# Fitting an antibody Fv to a DUF4174 protein

How can an antibody cover greasy side chains while accommodating the charges and backbone groups beside them? That is the problem posed by this site on a DUF4174 domain-containing protein from Acetobacteraceae, where strands, helices and loops mix all three. Burying hydrocarbon is generally favorable, but a polar group that gives up its water needs a new partner.

Target sequence: MALGLMTLMGATQSPSRLVIVVGQPNDPRVIQQHATLDQDAAALRERDVVVRGMTPEAAQHEWPDPGDKPEVIFEVLLIGKDGGVKLRRTTPVASSEITRLIDTMPMRQREMK

Starting design: VH: QVQLLQSGAELVRPGASVTLSCKASGYDFAYSTMHWVKQTPVRGLDWIGAFDLVTDFIASNQKVKGRAILTADKSSSTAYMELRSLTSEDSAVYYCTRQPLSGLMDVWGTGTTVTVSS VL: DVLMTQTPLSLPVSLGGQASISCRSSQSLVADDGSNALEWYLQKPGQSPKLLIYKASERFSGVPDRFSGSGSGTDFTLKISRVETEDLGVYYCFQRLEYPRTFGGGTKLEIK

Backbone model:
Amino acid sequence: MALGLMTLMGATQSPSRLVIVVGQPNDPRVIQQHATLDQDAAALRERDVVVRGMTPEAAQHEWPDPGDKPEVIFEVLLIGKDGGVKLRRTTPVASSEITRLIDTMPMRQREMK
Amino acid sequence: QVQLLQSGAELVRPGASVTLSCKASGYDFAYSTMHWVKQTPVRGLDWIGAFDLVTDFIASNQKVKGRAILTADKSSSTAYMELRSLTSEDSAVYYCTRQPLSGLMDVWGTGTTVTVSS
Amino acid sequence: DVLMTQTPLSLPVSLGGQASISCRSSQSLVADDGSNALEWYLQKPGQSPKLLIYKASERFSGVPDRFSGSGSGTDFTLKISRVETEDLGVYYCFQRLEYPRTFGGGTKLEIK
Repeated sequence: MALGLMTLMGATQSPSRLVIVVGQPNDPRVIQQHATLDQDAAALRERDVVVRGMTPEAAQHEWPDPGDKPEVIFEVLLIGKDGGVKLRRTTPVASSEITRLIDTMPMRQREMK
Repeated sequence: QVQLLQSGAELVRPGASVTLSCKASGYDFAYSTMHWVKQTPVRGLDWIGAFDLVTDFIASNQKVKGRAILTADKSSSTAYMELRSLTSEDSAVYYCTRQPLSGLMDVWGTGTTVTVSS
Repeated sequence: DVLMTQTPLSLPVSLGGQASISCRSSQSLVADDGSNALEWYLQKPGQSPKLLIYKASERFSGVPDRFSGSGSGTDFTLKISRVETEDLGVYYCFQRLEYPRTFGGGTKLEIK
């Protein structure tokens, strides 16, 4: 019963890996990156990946070093289930590169067994 | 500047429930995880649970599973923890602390004291 | 669940002396990127906890260099040189490798 309300609130049952696409929504690289990831949504979901977009301005507030002020125009991050950044690129990344990297990780290999 | 404002002290009876709030400002609440931590003199710090606001994943300590309900209102940047079926062992200071995308619990609230007395 | 065991529970030191605090985990804290998912926190009397060390050995912004973390895998150490009165409080190790997150039991640093 209360579980139906949790479903409506969007809670997941297991931790996720994150792919964060940083950039302005109208940036061609952002549009390309989301399109690429959407085409491979099933493979990404099988590896517990959730994809989110974020503006460069919002990204500045997510790192704890207040002295780090460079504006990030476009960036792609893969964040592991431990919260650590596993991949960081300033150009669009193929979904296969992301899934291949995840498949080399000890945590992923344990999940598959 | 990043801040976490916690609700005021609570005095409650055994068997009741209480809801604690943690209002965030100065960062993008929806791109973070909010953690709740209990402190008592005997046990020190005990991790209670977390609400990953990016993915809506919720985890909690097995000792409080089913009694601690974590929710959030993204429009008001406020995280909540409801503790049900209170006993004297729930008397503690409860902290919220944020985990931004960097993964570090770098900012903590000032704590909410909960006193459960008969 | 990852059990975190700290020793000692109470650590009296002289001002200007050195303190050494041990933390052991029930399983390896080495993450997928090779770093250790181990943090150290200090809670001074009457204050909220504060992050000191992350990735076992990296000092958080503003933490003096007399604090140093070391160790890998399951065995970790926090060392405090030239102890000052502002260092007094309870020190906790914390693992963030997996859920549930877990703290060590704490080490109270106090003056002899």

All structures and binding effects here are computed predictions, with no experimental measurement behind them. Numbering runs sequentially along each chain rather than by an antibody scheme. Binder residues are marked VH or VL, and unmarked residues are the target's. Each trial alters the running best, initially the starting design.

## 1. VL position 33

With VL Asp33→Glu, which way does binding move?

Prediction: Upward, and this becomes the running best.

Either acid at this CDR-L1 position rests against Lys86 and forms a salt bridge with it, while lying near the like charge of Asp82. The contacts alone do not explain the gain, though glutamate's extra methylene may let it meet the lysine more comfortably.

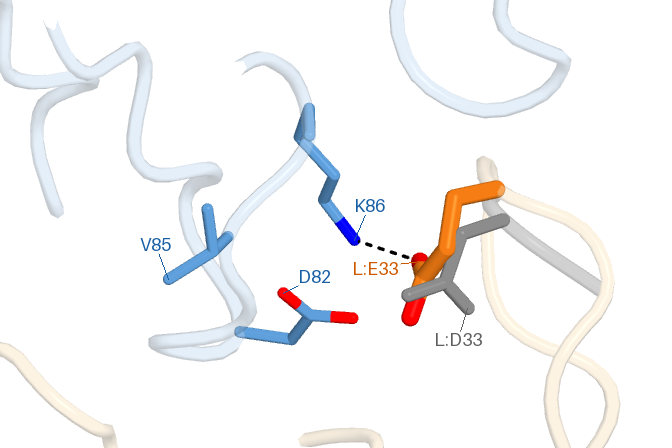
VL Asp33→Glu beside Asp82, Val85 and Lys86, with the old side chain gray, the new one orange and target residues blue. Each close-up shows one of several predicted models, with close polar atoms joined by dashes; only those that persist from model to model count as bonds in the text.

## 2. VH positions 31 and 100

Does VH Tyr31→Met/Pro100→Gly bring stronger binding than the running best?

Prediction: Yes, stronger binding results, and both mutations are carried forward.

In CDR-H1, tyrosine lies against Arg52, Gly53 and Met54, hydrogen-bonding to the Gly53 backbone. Methionine gives up Gly53 but reaches Ile20, a hydrophobic partner suited to its flexible, nonpolar chain. In CDR-H3, glycine only grazes Glu62, where proline packed, and VH Arg98 gains a salt bridge to that glutamate. Either mutation, or both, could be responsible.

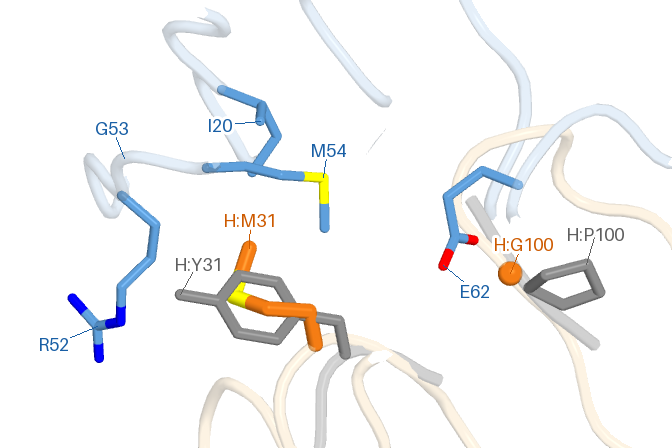
VH Tyr31→Met/Pro100→Gly with Ile20, Arg52, Gly53, Met54 and Glu62.

## 3. VH position 58 and VL position 32

With VH Ile58→Tyr/VL Asp32→Met, is binding tightened or loosened?

Prediction: Greatly loosened, by the look of it, so both are dropped.

VH Ile58 in CDR-H2 only brushes Ala11. VL Asp32 in CDR-L1 nestles against Met105, Pro106 and Met107 and hydrogen-bonds to the Met107 backbone. The variant cannot be placed reliably on the target, so its contacts are unknown. Losing that hydrogen bond is a plausible cause, but the bulky tyrosine could also contribute.

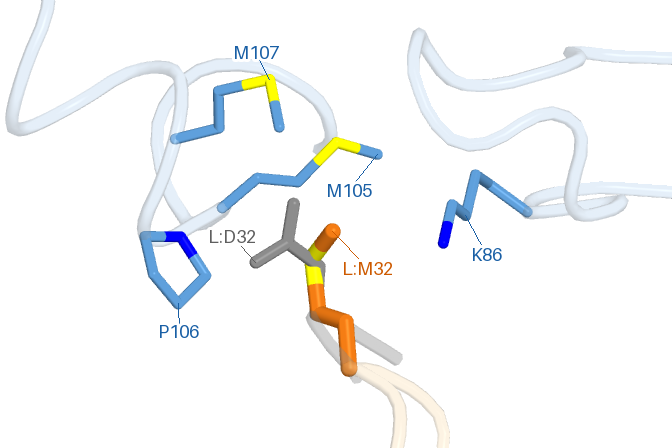
VL Asp32→Met with Lys86, Met105, Pro106 and Met107.

## 4. VH positions 103 and 106

Is VH Gly103→Val/Asp106→Glu likely to hurt the interaction?

Prediction: Yes, it likely hurts badly, and the running best stands.

These larger CDR-H3 side chains turn glancing contacts into packing, valine on Gly83 and glutamate on Pro64. But the binder shifts. VH Arg98 loses its hydrogen bond to the His61 backbone, VH Ser102 leaves Trp63, and VL Asp32 stops packing on Met107 and approaches the like-charged Asp82. The added bulk, at either position, may displace better contacts than it makes.

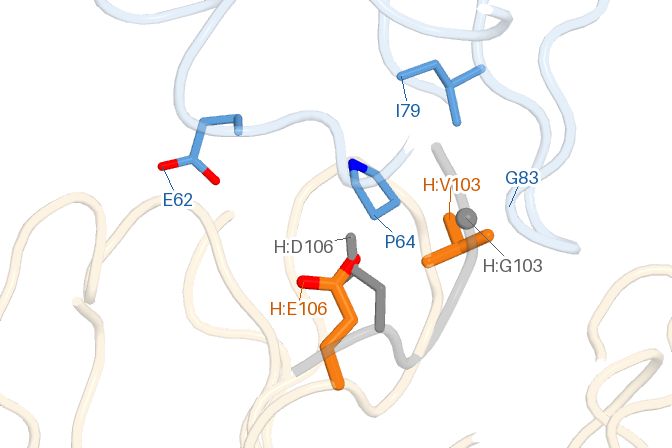
VH Gly103→Val/Asp106→Glu with Glu62, Pro64, Ile79 and Gly83.

## 5. VH positions 27 and 103

How does VH Tyr27→Phe/Gly103→Ser alter recognition of the target?

Prediction: Recognition worsens, and neither mutation is kept.

The CDR-H1 ring skims His61 and Glu62 with or without its hydroxyl, while serine presses on Gly83. Both losing variants with a side chain at VH 103 suggest that this loop needs glycine's small size or backbone freedom. Each carries a second mutation, however, so this remains an inference.

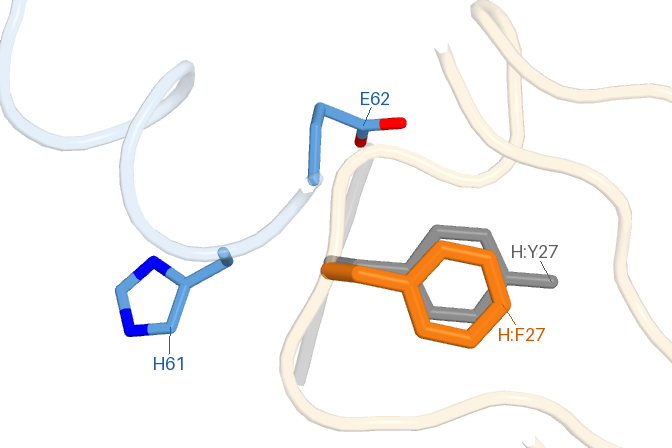
VH Tyr27→Phe near His61 and Glu62.

## 6. VH position 54

In which direction does VH Val54→Ile move binding?

Prediction: There is no clear change, so valine stays.

Both branched side chains at this CDR-H2 position lie against Leu18 and Arg52. The hydrogen bond to Arg52 comes from the binder's backbone and survives the swap. The extra carbon finds no new partner.

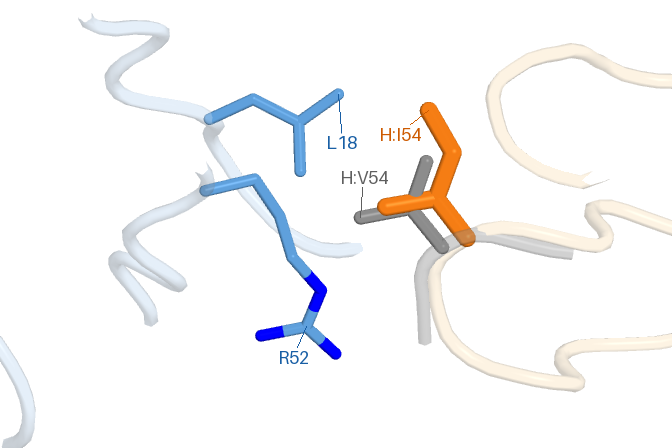
VH Val54→Ile against Leu18 and Arg52.

## 7. VH position 101

Does VH Leu101→Ile yield stronger binding than the running best?

Prediction: Yes, binding strengthens, giving a new running best.

Leucine in CDR-H3 contacts Ile20, Met54, Glu62 and Ile79, with its backbone hydrogen-bonded to Glu62. Isoleucine keeps that bond and trades Ile79 for Trp63. Because the two are isomers, the gain probably reflects shape: branching nearer the backbone may fit this largely hydrophobic patch better.

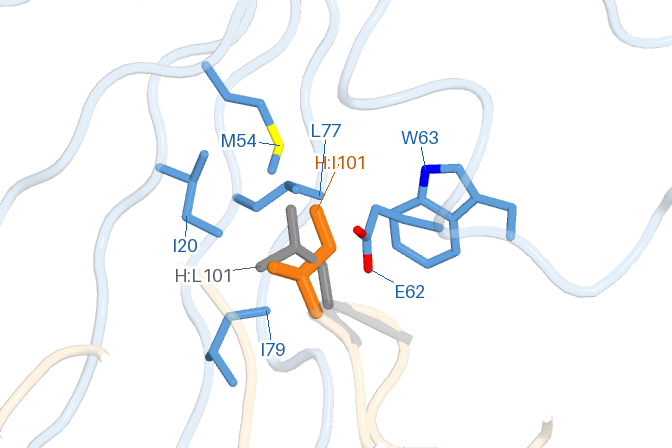
VH Leu101→Ile among Ile20, Met54, Glu62, Trp63, Leu77 and Ile79.

## 8. VH positions 30 and 54

Does VH Ala30→Thr/Val54→Ile tighten or loosen binding?

Prediction: Seemingly neither, and the pair is set aside.

Neither alanine nor threonine at this CDR-H1 position makes lasting contact with the target, so the new hydroxyl has no evident partner there. Isoleucine reproduces valine's contacts with Leu18 and Arg52.

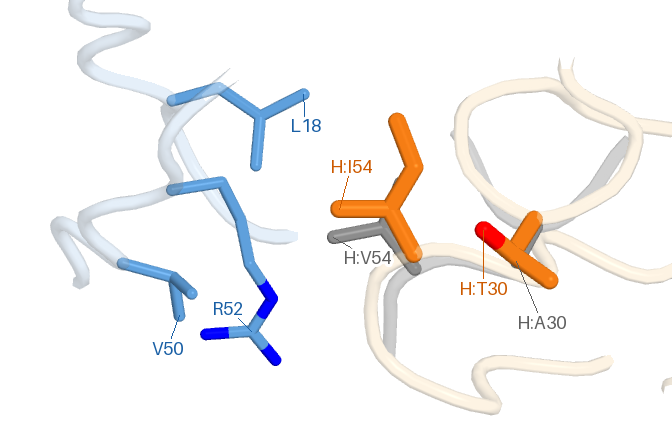
VH Ala30→Thr/Val54→Ile, with Leu18, Val50 and Arg52 drawn.

## 9. VH position 57 and VL position 61

Would you expect VH Phe57→Ala/VL Ser61→Met to hurt the interaction?

Prediction: No, it probably stays about the same, as does the running best.

Phenylalanine in CDR-H2 covers the loop from Thr12 to Pro15, whereas alanine touches Leu8 and Pro15. In CDR-L2, methionine replaces serine's hydrogen bond to the Pro64 backbone with packing along Pro64, Asp65 and Pro66.

The binder also shifts, losing the backbone hydrogen bond from VH Val54 to Arg52. Meanwhile VH Asp52 hydrogen-bonds to Ser14, VH Thr55 meets Pro15 and VH Val2 meets His61. These gains may offset the losses, so the ring is not necessarily idle.

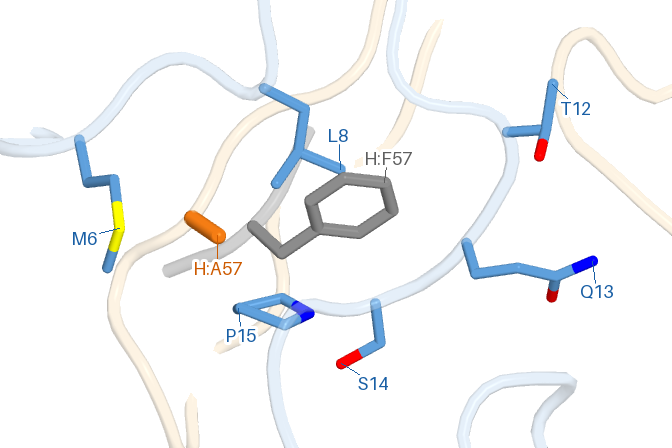
VH Phe57→Ala with Met6, Leu8, Thr12, Gln13, Ser14 and Pro15.

## 10. VH position 54

How does VH Val54→Ile affect recognition now that the running best carries VH Ile101?

Prediction: Recognition is essentially unchanged, and valine is retained.

The packing on Leu18 and Arg52 and the backbone hydrogen bond all persist. Valine apparently already covers what this spot offers.

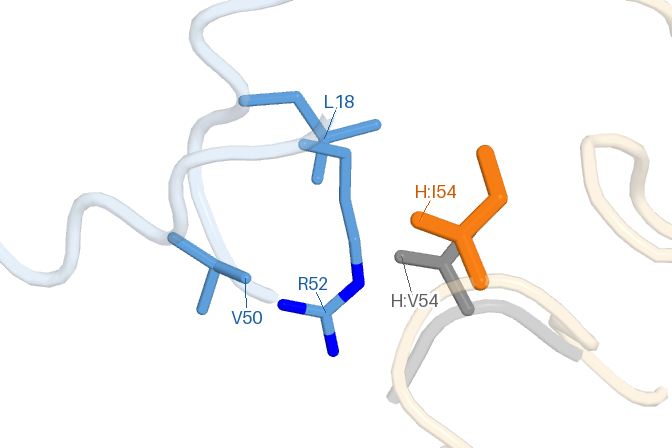
VH Val54→Ile beside Leu18, Val50 and Arg52.

## 11. VL position 61

Which way does binding go with VL Ser61→Gly?

Prediction: Neither way to any clear degree, so serine remains.

Glycine loses the hydrogen bond to the Pro64 backbone and makes no steady contact in its place. That bond seems worth little, perhaps because water can serve the same backbone group about as well.

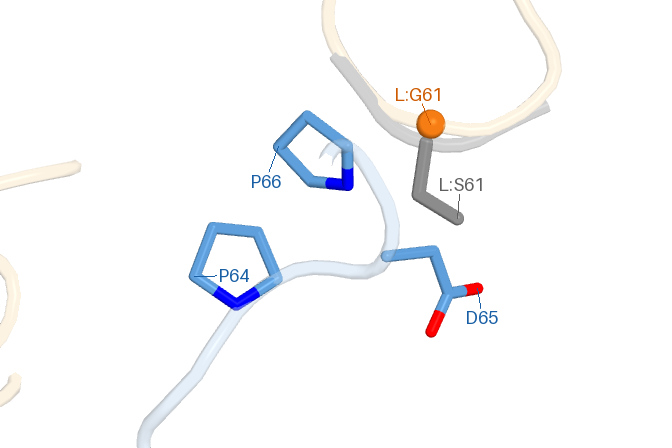
VL Ser61→Gly near Pro64, Asp65 and Pro66.

## 12. VL position 32

Does VL Asp32→Glu give stronger binding than the running best?

Prediction: No, binding weakens, and aspartate is kept.

Glutamate preserves the charge, the hydrogen bond to the Met107 backbone and the contacts with Met105 and Pro106, but no longer packs against Met107. The longer chain may have to sit less snugly to make the same bond. The very substitution predicted to help at VL 33 thus costs something next door.

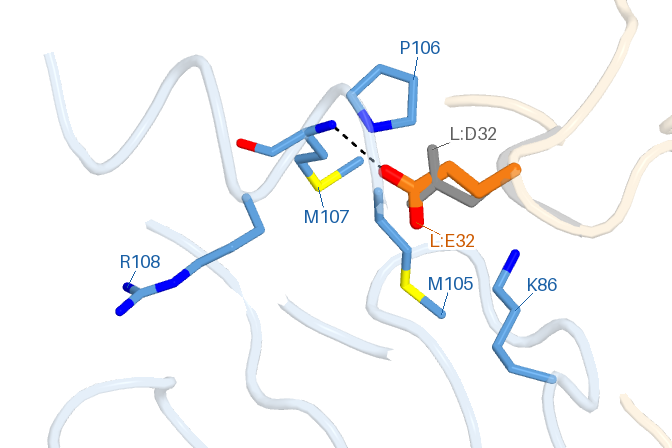
VL Asp32→Glu with Lys86, Met105, Pro106, Met107 and Arg108.

## 13. VH positions 28 and 103

With VH Asp28→Ile/Gly103→Ser, is the binder's hold tightened or loosened?

Prediction: Much loosened, it appears, and both are discarded.

Locally, contacts grow. Where aspartate in CDR-H1 hardly reaches Met54 and Glu62, isoleucine packs against them and Ala58, and its backbone hydrogen-bonds to Glu62. Serine leans on Gly83 and bonds to its backbone, and VH Thr55 gains contact with Ser16.

However, VH Val54 loses both its packing and its hydrogen bond with Arg52, and VH Ile101 loses its backbone bond to Glu62. The new contacts seem a poor exchange, though the blame cannot be assigned to one mutation.

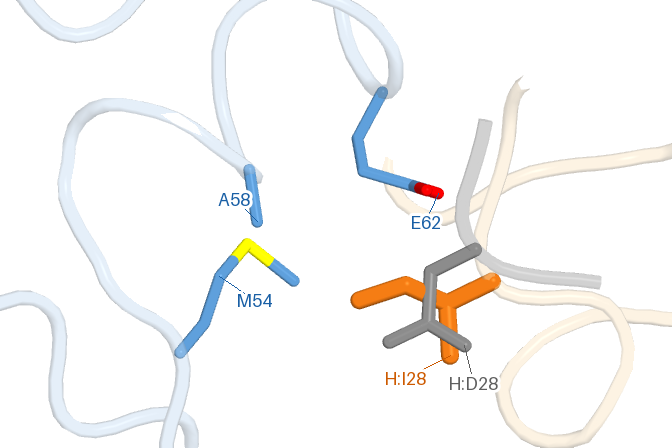
VH Asp28→Ile with Met54, Ala58 and Glu62.

## 14. VH position 28

Is VH Asp28→Asn likely to harm the interaction?

Prediction: Yes, it likely does, so the running best is unchanged.

Both side chains only skirt Met54 and Glu62. Removing a negative charge near a glutamate might be expected to help, and the contacts do not explain the loss. Aspartate may support the shape of CDR-H1, which would also fit the isoleucine result.

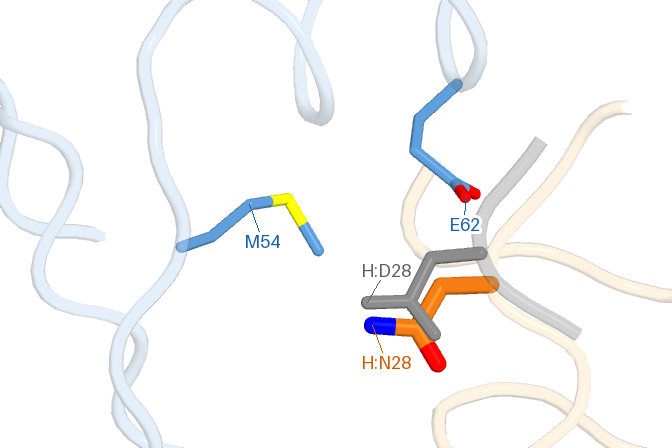
VH Asp28→Asn near Met54 and Glu62.

## 15. VL position 61

What does VL Ser61→Trp do to recognition?

Prediction: Recognition holds about level, and tryptophan is not adopted.

The indole ring lies against Pro64 and Pro66, replacing serine's hydrogen bond. Aromatic rings often pair well with proline, yet no net benefit appears. With glycine and tryptophan both tolerated, this position seems to contribute little.

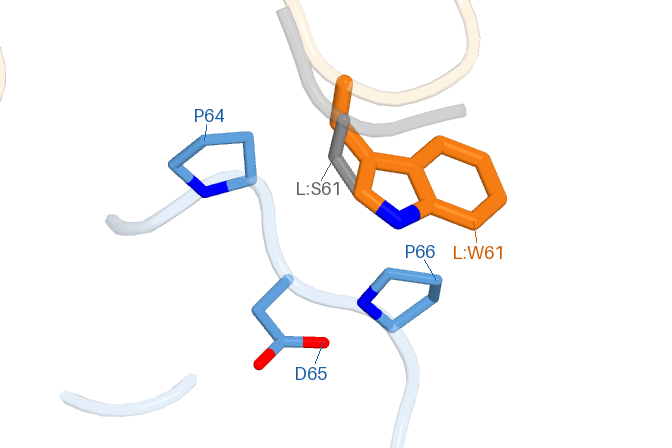
VL Ser61→Trp beside Pro64, Asp65 and Pro66.

## 16. VL position 32

In which direction does VL Asp32→Leu take binding?

Prediction: Steeply downward, and aspartate stays.

No dependable bound arrangement emerges, as in the methionine-containing variant, but here the mutation stands alone. Although Met105, Pro106 and Met107 look inviting for leucine, its side chain cannot hydrogen-bond to the Met107 backbone. Together with the glutamate result, this suggests a need for both polarity and short reach.

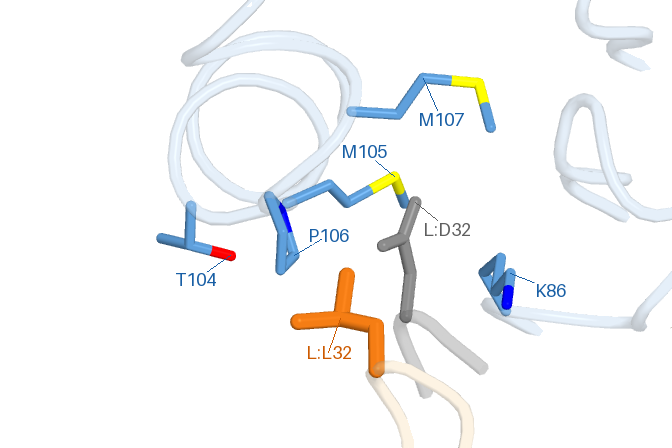
VL Asp32→Leu with Lys86, Thr104, Met105, Pro106 and Met107.

## 17. VL position 31

Does VL Ala31→Ser produce stronger binding than the running best?

Prediction: No, binding weakens, so alanine is retained.

Both residues at this CDR-L1 position make only marginal contact with Asp82 and Lys86, leaving the loss unexplained. Possibly the hydroxyl sheds water without finding a partner, or unsettles the neighboring binder acids.

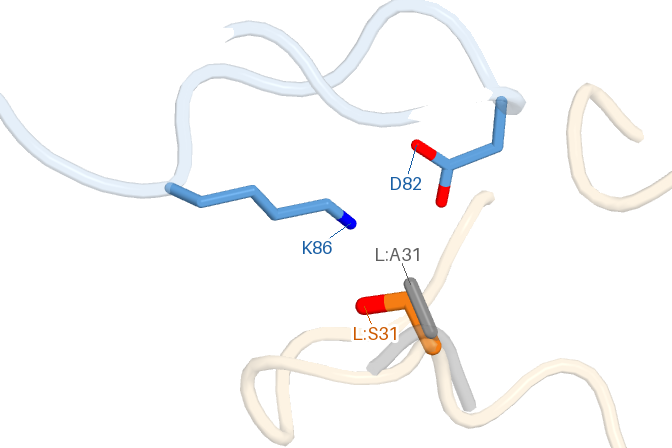
VL Ala31→Ser near Asp82 and Lys86.

## What this target wants from a binder

The overall best comes from trial 7 and combines VH Tyr31→Met/Pro100→Gly/Leu101→Ile with VL Asp33→Glu. It is predicted to bind far better than the starting design, through a confidently modelled interface.

Final design: VH: QVQLLQSGAELVRPGASVTLSCKASGYDFAMSTMHWVKQTPVRGLDWIGAFDLVTDFIASNQKVKGRAILTADKSSSTAYMELRSLTSEDSAVYYCTRQGISGLMDVWGTGTTVTVSS VL: DVLMTQTPLSLPVSLGGQASISCRSSQSLVADEGSNALEWYLQKPGQSPKLLIYKASERFSGVPDRFSGSGSGTDFTLKISRVETEDLGVYYCFQRLEYPRTFGGGTKLEIK

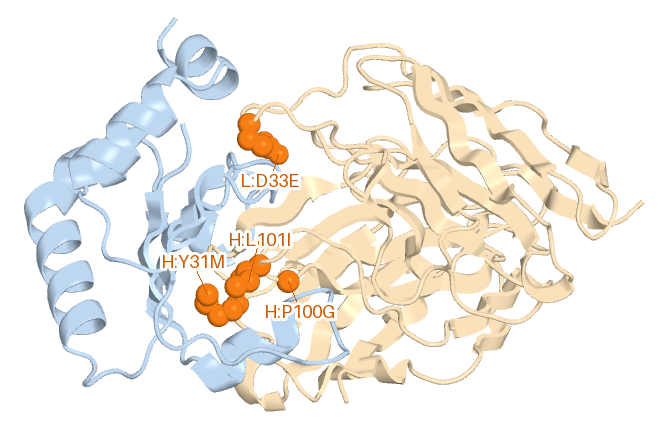
The whole final complex, with the target pale blue, the binder pale orange and side chains that differ from the start as orange spheres.

The predictions favor nonpolar side chains over Ile20 and Met54: isoleucine at VH 101 and methionine at VH 31, the latter tested only together with VH Gly100. Beside this patch, VH Arg98 pairs with Glu62, which also hydrogen-bonds with VH Ile101 and VH Ser102. Valine or isoleucine at VH 54 suits Leu18 and Arg52.

In VL, they favor a short acid at 32 for the Met107 backbone and a longer acid at 33 for Lys86. VL Arg96 bonds to the Asp82 backbone and VL Phe60 rests on Pro64, though neither is varied here. VL 61 is permissive, and VH Phe57 can be removed without predicted loss, at least alongside VL Met61.

The predictions argue against a hydrophobic or longer residue at VL 32, against replacing VH Asp28 or VL Ala31 despite their faint contacts and, less certainly, against any side chain at VH 103. Throughout, a new contact is worth judging by what it displaces elsewhere in the interface.